Client: How does an antibody grip a site that mixes greasy patches, exposed backbone and charges of both signs? The target is the urease accessory protein UreD from Actinomycetes, possibly just one domain of it.

Target sequence: MSIDVRVGEGATFIWLPEPVIAARGCDHRQETRVRLAGSARFLLREELIAGRHGERPGTLAQRVRATRGGGALYDQELRIGARHTGWDTPAVAGTAGCVGNTLVVDPGSTIGTGTAAPGTRSDVVDGSTALMGIAPDTVQISSVGRDNLAVSRSTSAALEMLGPPWSPDRDGDP

Starting antibody Fv: VH: EVKLVESGGDLVKPGGSLKLSCAASGFTGNYDPMSWVRQTPDKRLEWVATIYINVDITYYPDSVKGRFTISRDNAKNTLYLQIDSLKSEDTAIYFCARTRQLSLREYWGQGTSVTVSS VL: DIVMTQSPATLSVTPGDRVSLSCRASQTVFYLLHWYQQKSHESPRLLIKFIDELVSGIPSRFSGSGSGSDFTLSINSVEPEDVGVYYCQNDRQSPSTFGGGTKLEIK

Here is the predicted structure of the unmutated complex.
């Protein structure tokens, strides 16, 4: 399954797909290609759930490839399944129920330089959330938690650190 | 202040067509998704169309897919709903809504009434 | 599609009563469950998001609870202005779906 998204000059797209379950026996792959103009702002939040309680999860892989102005910007695959481990996915020790990954692209900002410091911080319910600088204006937020609400809350806490328009609660100004 | 105002509701015959409008004012930024939600006479609510303004992404339920078309005119800051092949079950009050995604703060208009009758 | 079932259909109460409104989903909706309030002659408004997060400006007498597929909206001391219809919404699917509503009225 593949998805192709284009975000034009001066546009902003915030994309929050529903959580995906790695149900027992599934073997599913999804690829998303994101084509960004140079001034495009973009957020994609992905949440993967390791199957139902008491069940061994199936295999699920979601690859996101982003280009900007025709050049490669981001190419990461989020995996869940008993044998999947990777640097681009938080380690799953068999006790975590959910993993999350959020890409934020904010041209003209310095969100990636503030988080480019080594391995920088973890704001988590279970100690497993990281902000990673991809480029000076681009960050990746990775989170692991016992369920998808825990992952959603820790991701929101990390987004607060980026400021508008990425912070979840922006008062006053529409 | 932010404001959404719907218009274009009318009495129409089955098989007819209608175009609803929603004028938005006071909002900054043009990236919040916008939606049409209808309330039938029995008070049931149904999301019938959603558009992500800056990309070619729209959503419709099966009950209206192929008959309803959501669109936007960015220059006029106006959301539209084209309703074709009208059926009696399309009789409803149609609300325009705008959702601030990360906080889920929502803004609703007051609705415009559509009646489909022979 | 995920079917949202609300009960009771109508709830008649005296001001000051503690009330609970039920919402059940035919499949899990995870944390993606919201509650709306609609007063007479008004558009619906979001009351509670993500099971239990009160929207800014909503009185603290409202609360939400539940998980997965079984959810409850509670009002710990009903006031006359709480009269209206309450809907739960499943936001797991696009497009999202509403329950049939619970009408709250004063005896």

Consultant: In principle, it must cover the nonpolar surface while offering partners to the polar groups it buries. All structures and binding changes here are computed, not measured. Numbering is sequential along each chain, with no antibody scheme, and each mutant is compared with the parent sequence, the best design so far.

Client: Is it true that heavy-chain Asn54Gly, in CDR-H2, would leave binding unaffected?

Consultant: No, predicted binding rises. Asn54 rests against target Ala11 and hydrogen-bonds to the backbone of Thr12, whereas glycine only grazes them. Losing contacts doesn't explain a gain, though glycine may let the loop settle more comfortably. This mutant becomes the parent sequence.

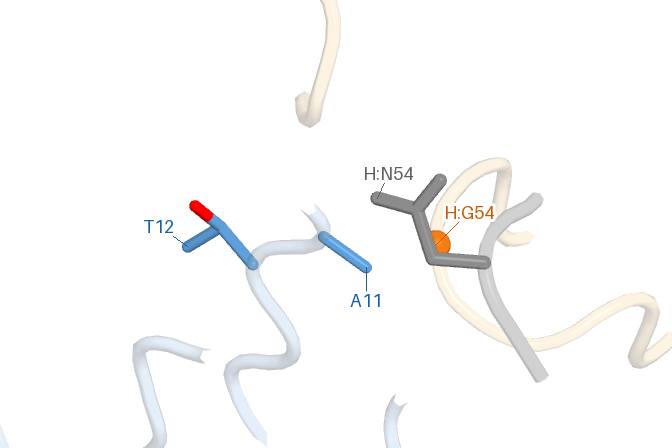
Heavy-chain Asn54Gly beside target Ala11 and Thr12, with the old side chain gray, the new one orange and target residues blue. These views use one predicted model apiece and draw its polar contacts as dashes; a bond that most other predictions lack is treated as absent in the text.

Client: Is heavy-chain Gln101Met with light-chain Arg92Gly harmful or helpful to the complex?

Consultant: Very harmful, by prediction. In the parent sequence, Gln101 in CDR-H3 lies against target Ile14 and hydrogen-bonds to its backbone, while Arg92 in CDR-L3 forms a salt bridge with target Glu18. The mutant has no reliable binding arrangement. Methionine lacks the amide and glycine the charge, so either could be responsible.

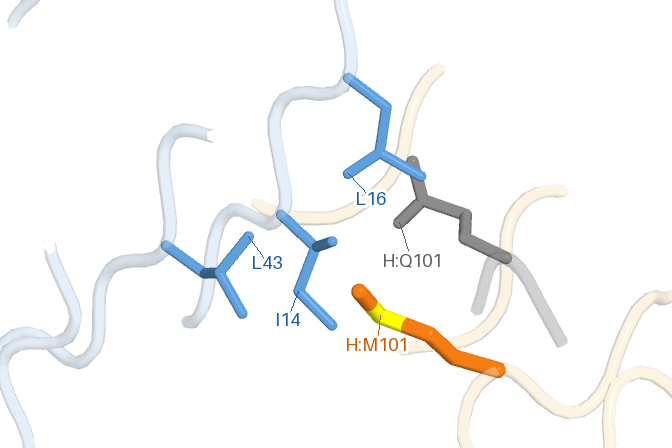
Heavy-chain Gln101Met, overlaid on the parent pose, with target Ile14, Leu16 and Leu43.

Client: Consider heavy-chain Gly54Thr with light-chain Asp52Phe. Does the pair raise, lower or preserve binding?

Consultant: It lowers predicted binding sharply, leaving the antibody's placement uncertain. Threonine puts a branched side chain where glycine skims target Ala11 and Thr12. Phenylalanine removes the salt bridge from Asp52, in CDR-L2, to target Arg153. That lost charge pair is a plausible cause, but the two effects can't be separated.

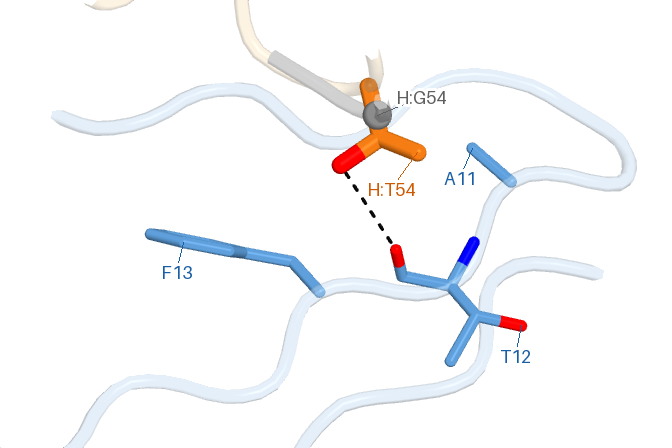
Heavy-chain Gly54Thr with target Ala11, Thr12 and Phe13.

Client: Should heavy-chain Leu102Phe and Tyr107Asp, both in CDR-H3, go into the affinity-maturation round?

Consultant: No; they are predicted to undermine binding badly. Leu102 nestles among target Ile14, Leu16 and Trp166, and Tyr107 just brushes target Asp173 and Pro174. No convincing complex emerges for the mutant. Phenylalanine may be too bulky for the patch, or the new aspartate may repel Asp173.

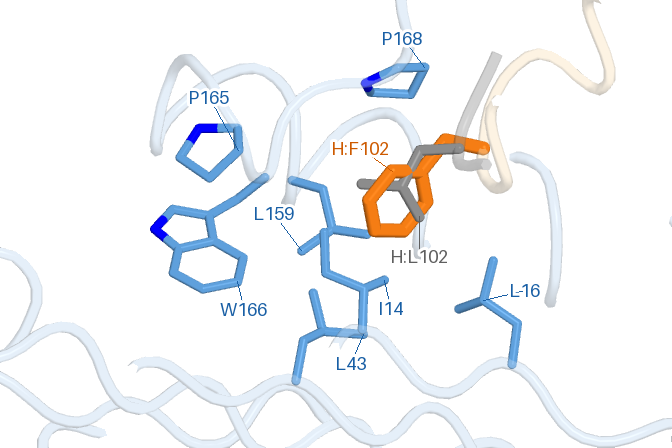
Heavy-chain Leu102Phe amid target residues including Ile14, Leu16, Leu43 and Trp166.

Client: Would heavy-chain Tyr31Lys, in CDR-H1, leave binding unaffected?

Consultant: No, a steep drop is predicted. The tyrosine lies against target Thr12, Ile14 and Pro165, and with lysine the modelled fit becomes unreliable. I infer that this largely nonpolar surface suits a broad ring better than a flexible, charged chain.

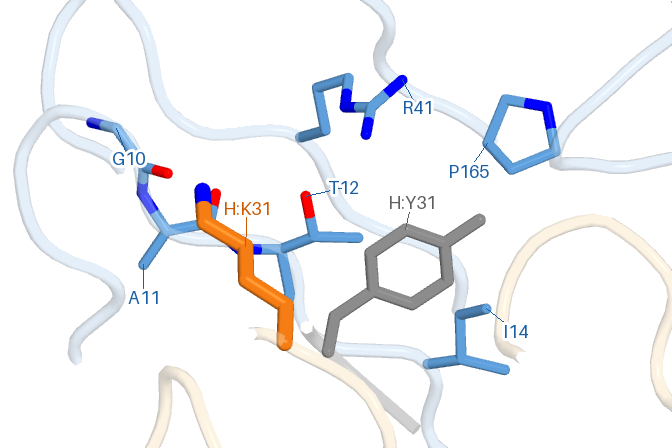
Heavy-chain Tyr31Lys, overlaid on the parent pose, near target Thr12, Ile14, Arg41 and Pro165.

Client: Is light-chain Phe30Tyr, in CDR-L1, harmful or helpful?

Consultant: Strongly harmful in the prediction. Phenylalanine sits against target Pro19, Ile21 and Ile49. Tyrosine keeps both isoleucines but loses the proline, and the antibody shifts on the target. The only addition is a hydroxyl, so this hydrophobic cluster probably lacks the room or a polar partner for it.

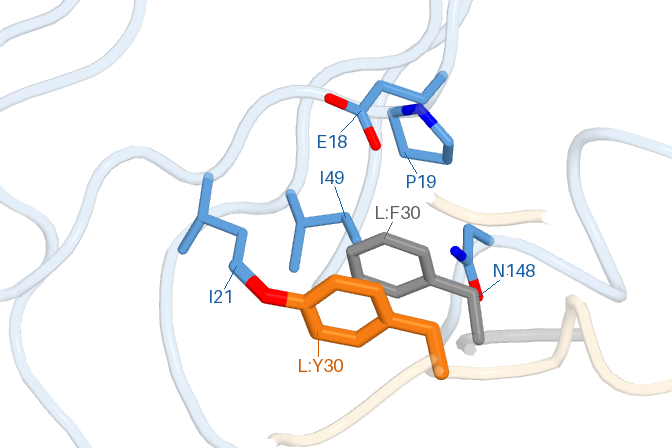
Light-chain Phe30Tyr near target Pro19, Ile21, Ile49 and Asn148.

Client: Consider heavy-chain Gly29Tyr with Gly54Asp. What happens to binding?

Consultant: The pair raises predicted binding. Gly29, in CDR-H1, has no consistent contact, whereas tyrosine reaches target Pro165 and Asp171. Asp54 recovers the Ala11 contact and Thr12 backbone hydrogen bond that asparagine makes in the starting design. Elsewhere, heavy-chain Arg100 gains a salt bridge to target Asp171, and Leu102 reaches target Leu43, while Arg100 and Arg105 lose hydrogen bonds to the backbone of target Pro174 and Arg170, respectively. The added ring surface may help, but neither substitution can take the credit alone. Both enter the parent sequence.

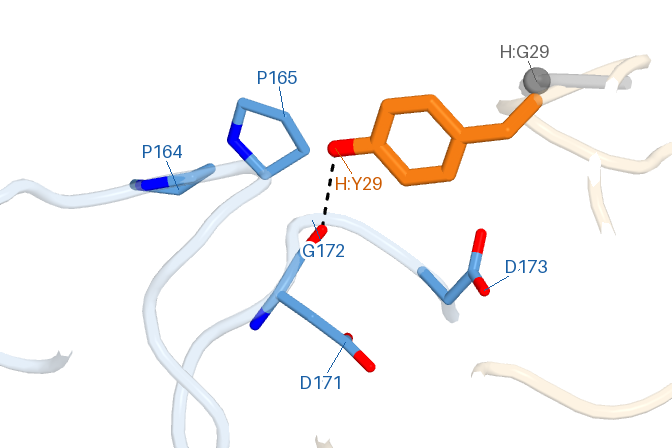
Heavy-chain Gly29Tyr near target Pro164, Pro165, Asp171 and Asp173.

Client: Should heavy-chain Tyr52His, in CDR-H2, go into the maturation round?

Consultant: No; predicted binding suffers severely. Tyr52 makes only glancing contact with target Phe13, yet the histidine mutant has no dependable placement. So little contact doesn't explain the loss. Perhaps the larger ring supports the shape of the loop.

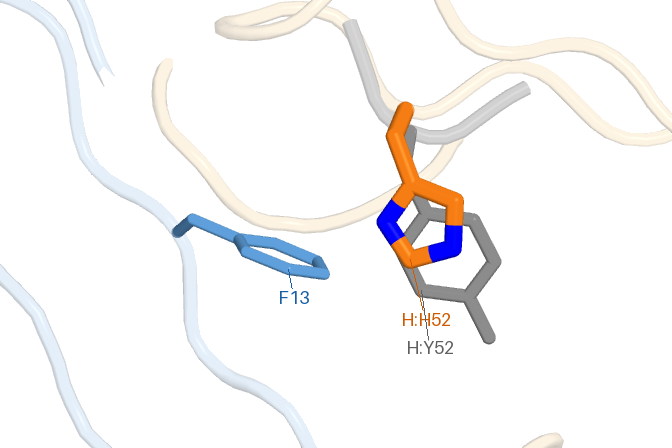
Heavy-chain Tyr52His, overlaid on the parent pose, with target Phe13.

Client: Is it true that heavy-chain Ile57Pro with Leu102Glu would make no difference?

Consultant: No, binding is expected to fall a long way. Ile57, in CDR-H2, leans on target Phe13, and Leu102 now meets target Ile14, Leu16, Leu43, Trp166 and Pro168. The mutant's interface can't be modelled with confidence. Proline could distort the backbone, and glutamate would bring a charge into hydrophobic surroundings; either might suffice.

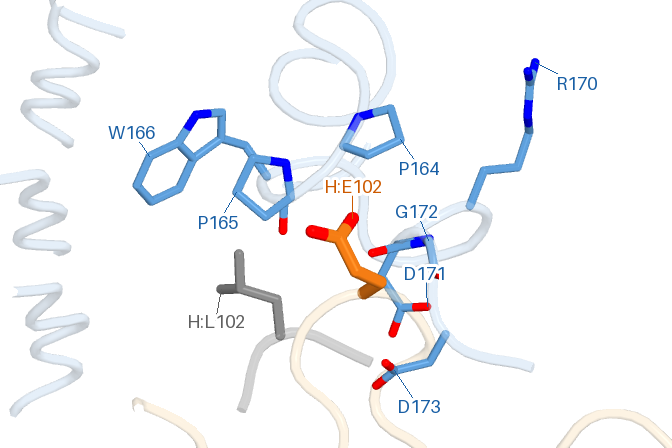
Heavy-chain Leu102Glu, overlaid on the parent pose, with target residues including Pro165, Trp166 and Asp171.

Client: Does light-chain Arg92Asn harm or help the complex?

Consultant: It harms predicted binding greatly. Arginine lies along target Glu18 and pairs with its charge, while the asparagine mutant finds no trustworthy fit. Asparagine is shorter and neutral, so the salt bridge probably matters. That is consistent with the earlier mutant carrying glycine here.

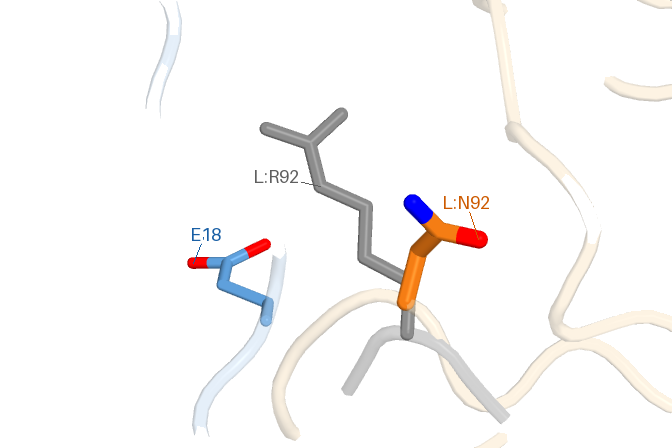
Light-chain Arg92Asn, overlaid on the parent pose, with target Glu18.

Client: Consider light-chain Phe30Leu with Ser94Leu. Is binding raised, lowered or preserved?

Consultant: Lowered drastically, according to the prediction, with no clear bound arrangement. Leucine at 30 stays hydrophobic but may not span target Pro19, Ile21 and Ile49 as the ring does. Ser94 has no regular target contact, though replacing it could disturb CDR-L3. Alongside the tyrosine result, this suggests a close fit at position 30 without proving it.

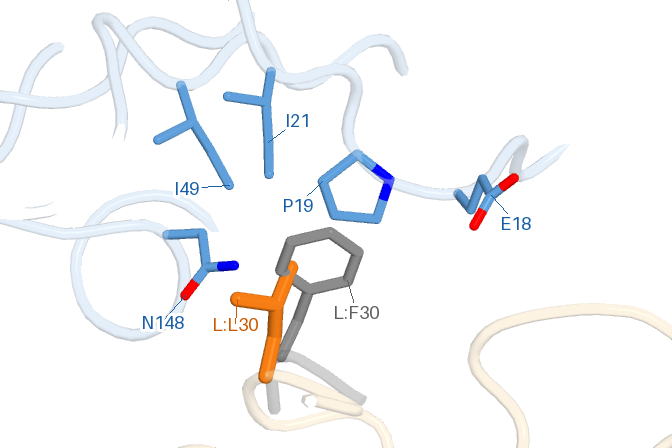
Light-chain Phe30Leu, overlaid on the parent pose, near target Pro19, Ile21 and Ile49.

Client: Should heavy-chain Leu102Arg go into the maturation round?

Consultant: No; it is predicted to weaken binding heavily. Leucine's contacts with target Ile14, Leu16, Leu43, Trp166 and Pro168 give way to an ill-defined complex. This substitution stands alone, so the position itself is implicated. The patch seems to want a compact nonpolar side chain, which also fits the paired mutants with phenylalanine and glutamate.

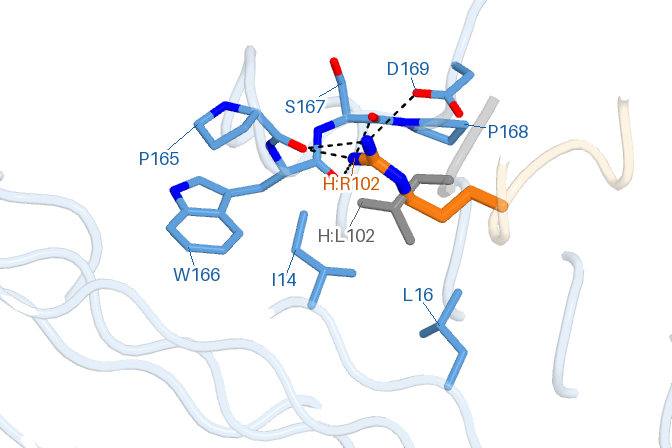
Heavy-chain Leu102Arg near target Ile14, Leu16, Trp166 and Pro168.

Client: Would heavy-chain Glu106Thr, in CDR-H3, leave binding as it is?

Consultant: No, predicted binding improves. Neither residue touches the target consistently, and some contacts fade: heavy-chain Tyr29 no longer packs against target Asp171, Leu102 leaves target Leu43, and Ser103 leaves target Pro168. The contacts don't account for the gain. Removing a negative charge might suit a loop that faces target Asp169, Asp171 and Asp173. Thr106 joins the parent sequence.

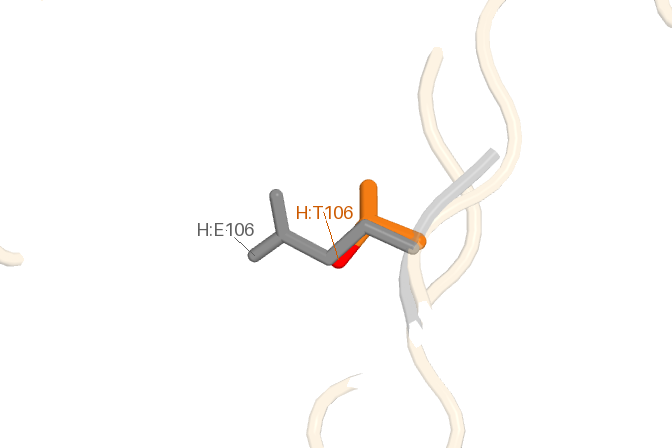
Heavy-chain Glu106Thr, with no target residue close enough to be drawn.

Client: Is heavy-chain Phe27Leu with Ser103Tyr harmful or helpful?

Consultant: Harmful in the prediction, though less so than the earlier losses. Position 27, in CDR-H1, has no stable target contact either way. In CDR-H3, Ser103 hydrogen-bonds to target Asp171; tyrosine instead bonds to the backbone of Ser156 and Trp166 and lies against Ser167 and Pro168. Heavy-chain Arg100 gains a salt bridge to target Asp169, and Leu102 regains target Leu43. However, Asp171 loses both its salt bridge with heavy-chain Arg105 and its backbone hydrogen bond with Tyr29. Those losses may outweigh the new contacts, or Leu27 may support its loop less well.

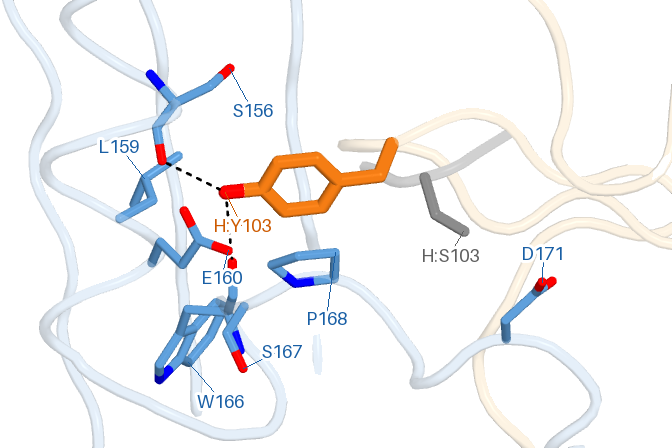
Heavy-chain Ser103Tyr near target Ser156, Trp166, Ser167, Pro168 and Asp171.

Client: Which design comes out best overall?

Consultant: The one with heavy-chain Gly29Tyr, Asn54Asp and Glu106Thr and an unchanged light chain. It is predicted to bind far better than the starting design, with a confidently modelled interface.

Final sequence: VH: EVKLVESGGDLVKPGGSLKLSCAASGFTYNYDPMSWVRQTPDKRLEWVATIYIDVDITYYPDSVKGRFTISRDNAKNTLYLQIDSLKSEDTAIYFCARTRQLSLRTYWGQGTSVTVSS VL: DIVMTQSPATLSVTPGDRVSLSCRASQTVFYLLHWYQQKSHESPRLLIKFIDELVSGIPSRFSGSGSGSDFTLSINSVEPEDVGVYYCQNDRQSPSTFGGGTKLEIK

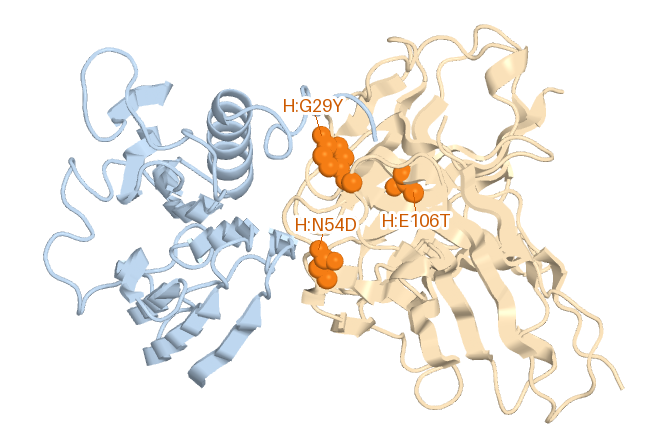
The final complex, with the target pale blue, the binder pale orange and side chains that differ from the start as orange spheres.

Client: So what does this target want from a binder?

Consultant: The predictions favor closely fitted hydrophobic anchors: heavy-chain Leu102 against target Ile14, Leu16 and Trp166, and light-chain Phe30 against target Pro19, Ile21 and Ile49. They also favor tyrosine at heavy-chain 31 and 52, a positive light-chain Arg92 opposite target Glu18, and neutral threonine over glutamate at heavy-chain 106.

Other features have less direct support. Heavy-chain Tyr29, Ser103 and Arg105 converge on target Asp171, and Asp54 and Gln101 hydrogen-bond to the backbone of target Thr12 and Ile14, although glycine also serves at 54. Light-chain Asp52 pairs with target Arg153, and light-chain Tyr31, never varied, bonds to target Arg45, Glu47 and Ser152.

The predictions argue against putting charge or even a hydroxyl on the hydrophobic anchors, replacing those heavy-chain tyrosines with more polar residues, or giving up the Glu18 salt bridge. Extra contacts alone are no assurance of better predicted binding.